The binder covered a surface of its target, a GIY-YIG domain-containing protein from Cyanobacteriota, that was mostly helical, with smaller contributions from strands and loops. Lysines and arginines gave this surface much positive charge, and tyrosines and glutamines lay among them.

Target sequence: MSDPLPPEHHYVYMARCANGSLYTGYSKQVEARIAAHNAGRGGRYTRAHRPVELVACWSFRTKKEALQVEYQIKQLPRKQKLALLAGSNLPKWLTCNLRSNQAHLSVRNFSC

Starting sequence of the 84-residue minibinder: SEEEEKKYRKAFKELVKDVRKIMPGQVTADDDDPAYYLLAVKKGDKIVLVFFDPEDGEVVYDFDKEVVGPKYEKAVKKFIKSLQ

Nothing was measured in a laboratory: all structures and effects on binding were computed. Each candidate was made from the parent sequence, meaning the best design up to that point, and compared with it. All mutations were in the binder.

## Candidate 1: P54A

With P54A, binding to the target was predicted to be better. Neither proline nor alanine at this loop position kept a lasting contact with the target. Elsewhere, binder D53 gained a salt bridge to target K63, and binder Y36 traded its hydrogen bond to target E70 for packing against target Y26 and R33. Removing the rigid proline may have let neighbouring residues settle differently. P54A was carried forward.

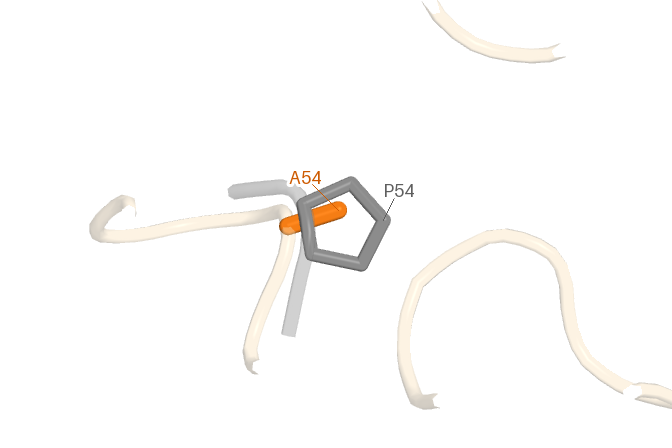
P54A, with the old side chain in gray and the new in orange; target residues, blue in close-ups, are too distant to appear here. Here and below, any dashes link polar atoms that lie close in one sampled model; a bond that most other predictions lack is treated as absent in the text.

## Candidate 2: F51L

The F51L variant was predicted to be a far weaker binder than the parent sequence. On strand 3, F51 had rested against target Y26, K63 and L67. With leucine, the binder could not be placed reliably on the target, suggesting that this spot needed the broad, flat ring.

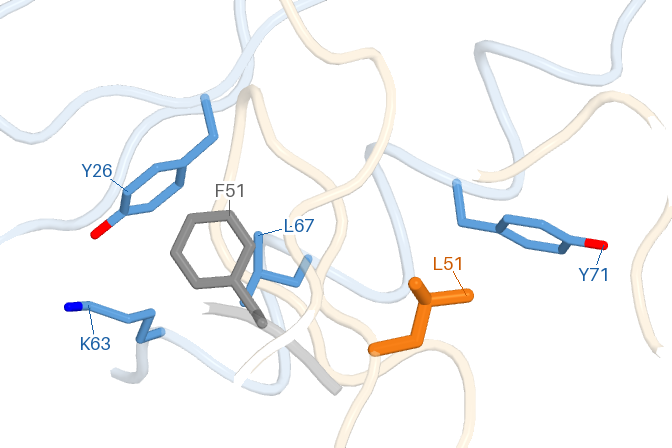
F51L with target Y26, K63, L67 and Y71.

## Candidate 3: Y36I and E58Q

Introducing Y36I and E58Q lowered predicted binding. Y36 on strand 2 had packed against target Y26 and R33, whereas isoleucine only grazed Y26. On strand 4, the salt bridge from E58 to target K63 became a hydrogen bond from neutral glutamine. The lost packing, the lost charge or both could have been responsible.

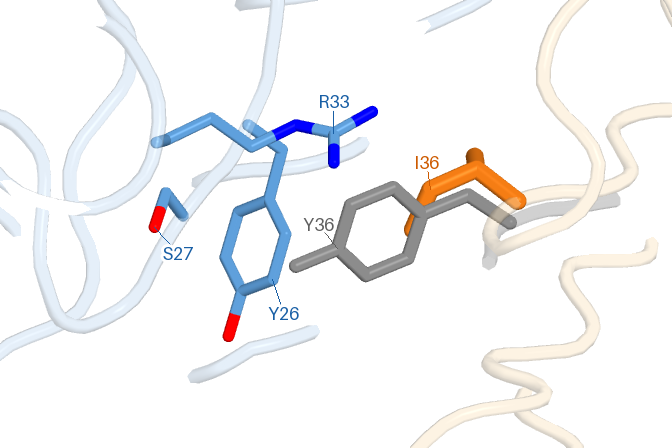
Y36I with target Y26, S27 and R33.

## Candidate 4: D33P and L49F

For the variant with D33P and L49F, the modelled interface bound about as well as before. In the loop, proline replaced the salt bridge from D33 to target R33 with a backbone hydrogen bond. On strand 3, phenylalanine lay against target Q68 and Y71, where leucine had met L67 and Q68. Gains and losses may have cancelled, and neither mutation was kept.

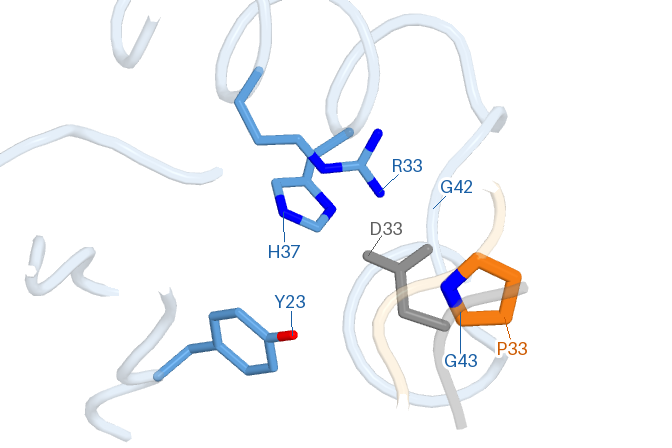
D33P with target Y23, R33, H37, G42 and G43.

## Candidate 5: D62E

Relative to the parent sequence, D62E made the predicted interaction far weaker. D62 on strand 4 had formed a salt bridge with target K64, and the variant had no dependable bound position. Glutamate keeps the charge but is one carbon longer, so negative charge alone was apparently not enough.

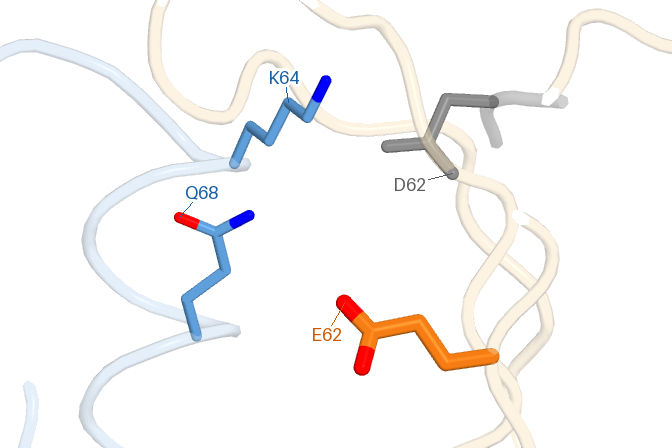
D62E with target K64 and Q68.

## Candidate 6: D32T

With D32T, binding was expected to be comparable. Loop residue D32 had formed a salt bridge with target R44 and hydrogen bonds to the backbone of target R44 and Y45, while threonine made only glancing contacts. New packing of binder P34 on target G42 and binder Y36 on target G25 may have compensated, though the contacts did not fully explain the tolerance. The parent sequence kept aspartate.

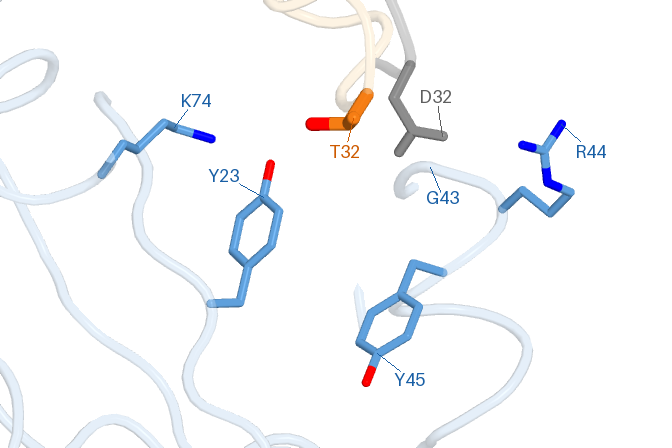
D32T with target Y23, G43, R44, Y45 and K74.

## Candidate 7: L49E

The L49E variant was computed to be a weaker binder than the parent sequence. Leucine had touched target L67 and Q68, but glutamate kept only Q68. A carboxylate prefers water and was probably a poor neighbour for the hydrophobic target leucine.

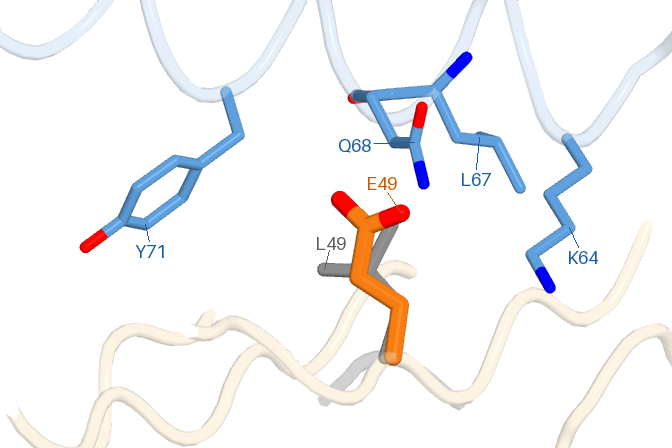
L49E with target K64, L67, Q68 and Y71.

## Candidate 8: A40T and E58D

Introducing A40T and E58D left predicted binding essentially intact. On strand 2, threonine sat against target Y71 as alanine had, and the shorter acid at binder position 58 still paired with target K63. Both roles were preserved, plausibly explaining the similar result. Neither mutation was adopted.

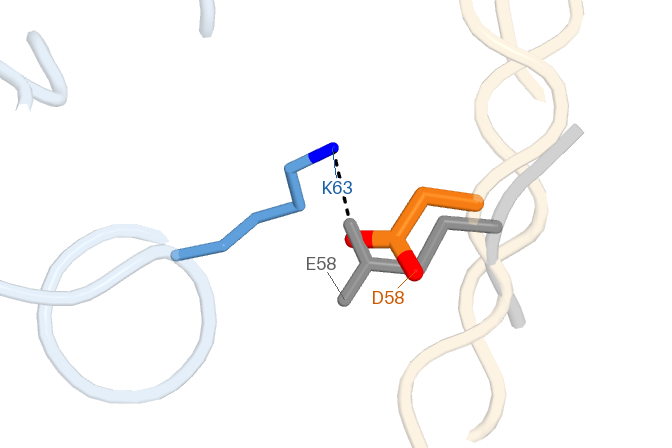
E58D with target K63.

## Candidate 9: P34V

For the P34V variant, the modelled interface bound far worse. P34 had only brushed target G42 and G43, yet valine left the binder's placement uncertain. Such light contacts did not explain the loss. Proline restricts the backbone and may have shaped the loop that presented binder D32 and D33.

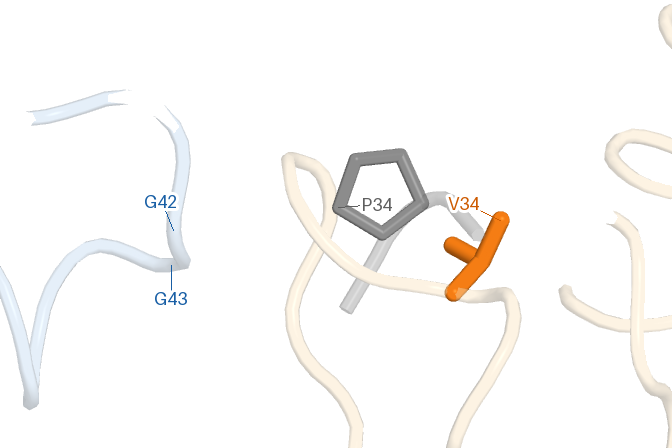
P34V with target G42 and G43.

## Candidate 10: K42L

Relative to the parent sequence, K42L made the computed interaction much weaker. K42 on strand 2 had made only marginal contact with target Y71, but no convincing complex emerged with leucine. The contacts offered no clear reason.

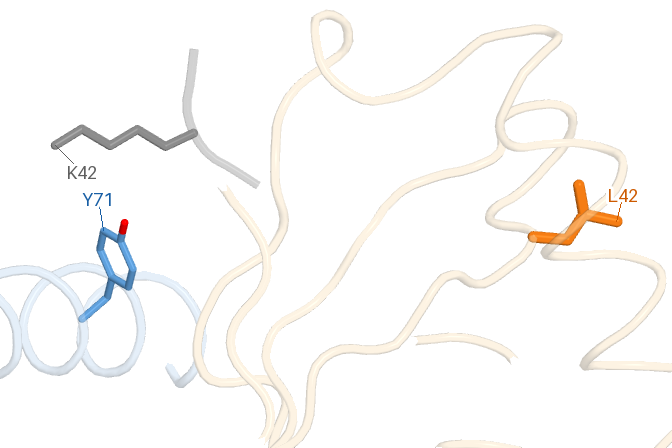
K42L with target Y71.

## Candidate 11: D62L

With D62L, binding was predicted to be poorer. Leucine lay against target K64 and Q68, which apparently did not repay the lost salt bridge to K64. Still, it cost less than glutamate had, suggesting that fit mattered here as well as charge.

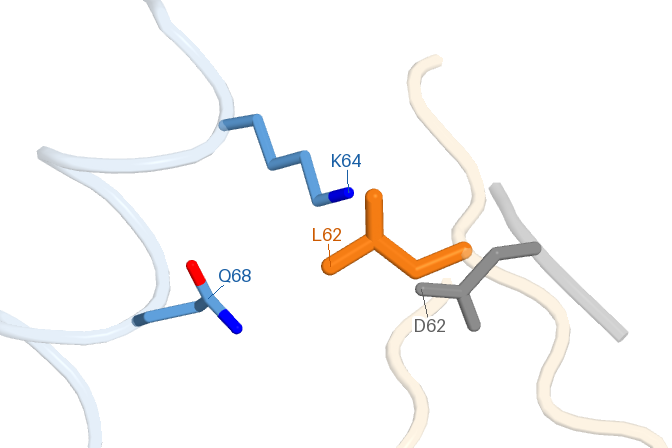
D62L with target K64 and Q68.

## Candidate 12: D56Y

The D56Y variant was modelled as a weaker binder than the parent sequence. From its loop, D56 had formed salt bridges with target K28 and K63, whereas tyrosine merely leaned on K28. A site between lysines probably suited an acid better than a neutral ring.

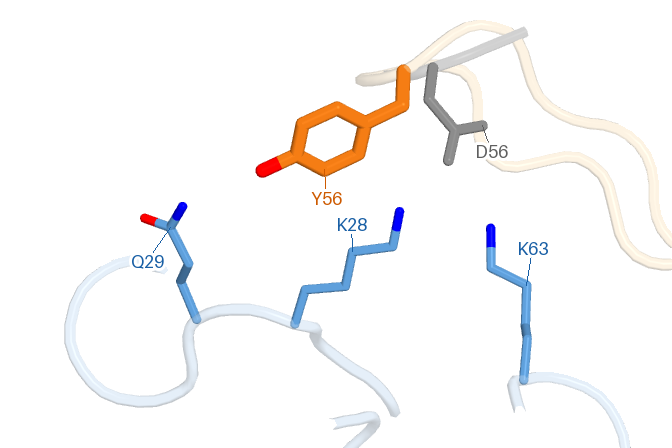
D56Y with target K28, Q29 and K63.

## Candidate 13: D30L and D62Y

Introducing D30L and D62Y reduced predicted binding. Salt bridges from D30 on strand 1 to target K74, and from D62 to target K64, gave way to packing against the same lysines. The tyrosine also hydrogen-bonded to target Q68, and the binder shifted on the target. Lost charge pairing was a plausible cause, but the share due to D30L could not be separated.

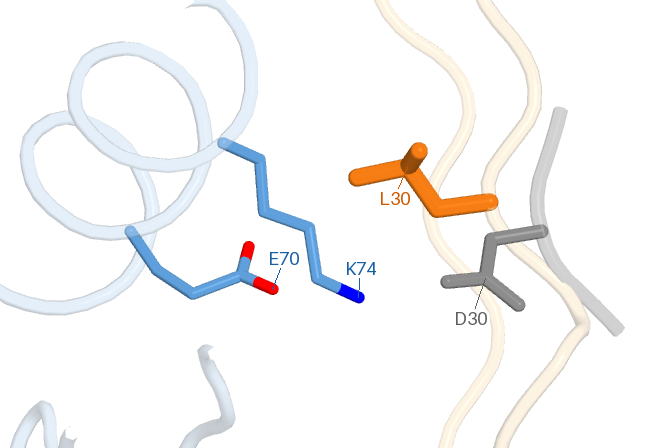
D30L with target E70 and K74.

## Candidate 14: A40G and E55V

For the variant with A40G and E55V, the interface was predicted to bind far worse. A40 had rested on target Y71 and loop residue E55 had skimmed target R33; afterwards, no bound arrangement could be trusted. Glycine may have removed packing and loosened the strand, or valine may have disturbed the loop.

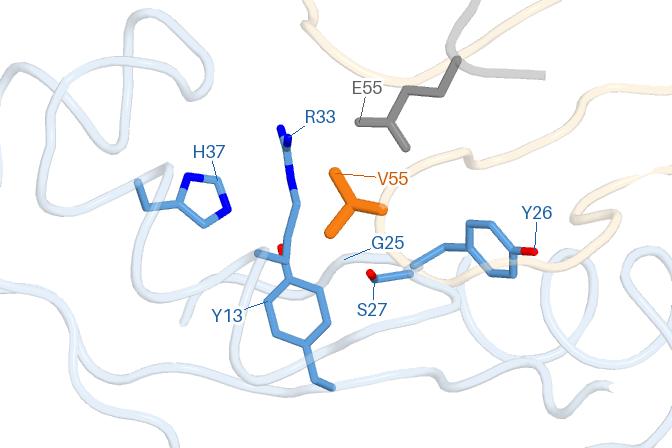
E55V with target residues including Y26, R33 and H37.

## Candidate 15: D32L

Relative to the parent sequence, D32L made the modelled interaction far weaker. Aspartate had nestled against target G43, R44 and Y45, and with leucine the complex was poorly defined. Since threonine had been tolerated, lost charge alone could not explain this. More likely, a larger, wholly nonpolar side chain fitted badly beside the target's polar backbone.

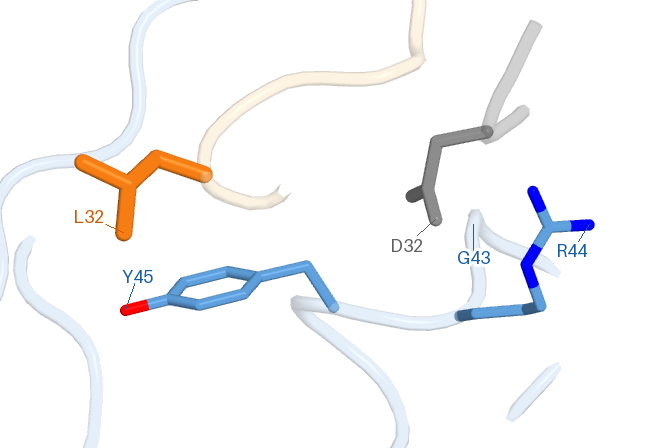
D32L with target G43, R44 and Y45.

## Candidate 16: D33E and K42L

With D33E and K42L, binding was expected to be much poorer. D33 had paired with target R33 and K42 had lightly touched target Y71, but the variant found no reliable placement. K42L alone had produced a similar loss, so this candidate revealed little about D33E.

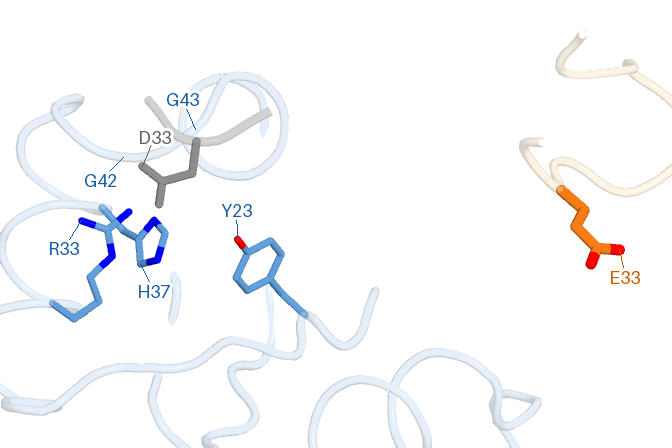
D33E with target Y23, R33, H37, G42 and G43.

## Candidate 17: Y36F and I47W

The variant with Y36F and I47W was predicted to be a stronger binder than the parent sequence. Phenylalanine retained the tyrosine's packing on target R33, though not on Y26. On strand 3, tryptophan covered target Q68 and Y71 as isoleucine had, and also reached Q72, while binder L49 gained contact with target Y71. The large indole may have covered this helix more fully, but neither mutation was tried alone. Both were carried forward.

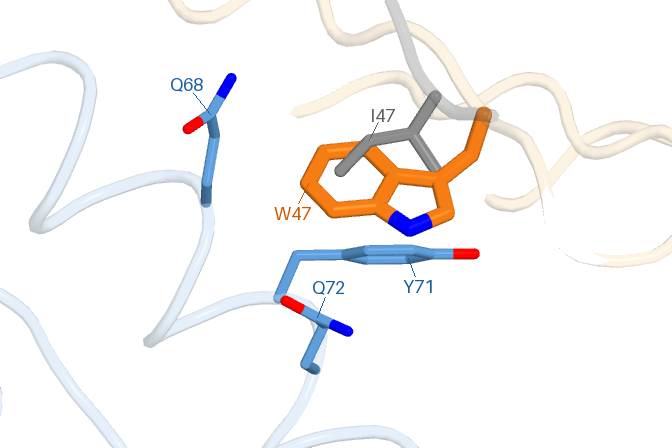
I47W with target Q68, Y71 and Q72.

## Candidate 18: L38K

Introducing L38K raised predicted binding. On strand 2, leucine had scarcely reached target Y71 and K74. Lysine formed a salt bridge with target E70, an acid on this largely basic surface, which apparently outweighed its closeness to the positive target K74. Binder W47 and D62 also gained hydrogen bonds to target Q68. L38K joined the parent sequence.

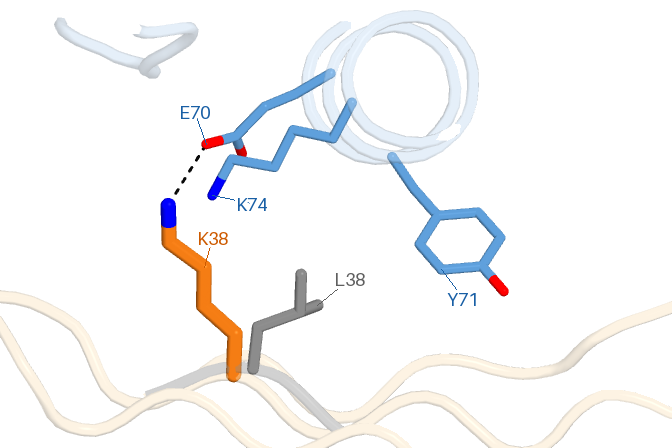
L38K with target E70, Y71 and K74.

## The resulting design

Candidate 18 was the best overall. It combined P54A, Y36F, I47W and L38K, had a confidently modelled interface, and was predicted to bind far better than the starting design.

Final sequence: SEEEEKKYRKAFKELVKDVRKIMPGQVTADDDDPAFYKLAVKKGDKWVLVFFDAEDGEVVYDFDKEVVGPKYEKAVKKFIKSLQ

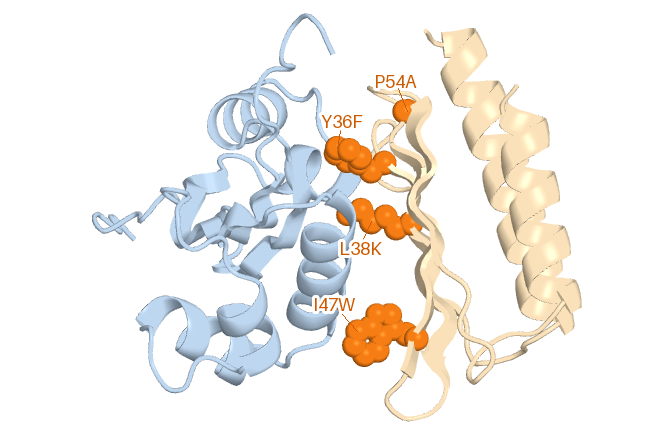
The whole final complex, with the target in pale blue, the binder in pale orange and side chains that differ from the start as orange spheres.

## What the predictions favored

The predictions favored aromatic and hydrophobic side chains on the binder's strands. F51 lay against target Y26, K63 and L67, while A40, W47 and L49 gathered around target Y71. An aromatic residue at binder position 36 met target R33, although changes there and at position 47 were only assessed alongside other mutations.

Around this packing, the favored charges complemented the target's. Binder D30 faced target K74, binder D32 and D33 faced target R44 and R33 respectively, and binder D53, D56 and D58 or E58 surrounded target K63. Aspartate was preferred over every replacement tried at binder position 62, near target K64 and Q68, and lysine at binder position 38 paired with target E70. Binder positions with little direct contact mattered too, with alanine favored at 54, proline at 34 and lysine at 42.

The changes to avoid in the binder, by these predictions, were shrinking F51 to leucine, placing an acid at 49, lengthening D62, and exchanging the aspartates at 32, 56 or 62 for bulky, uncharged side chains.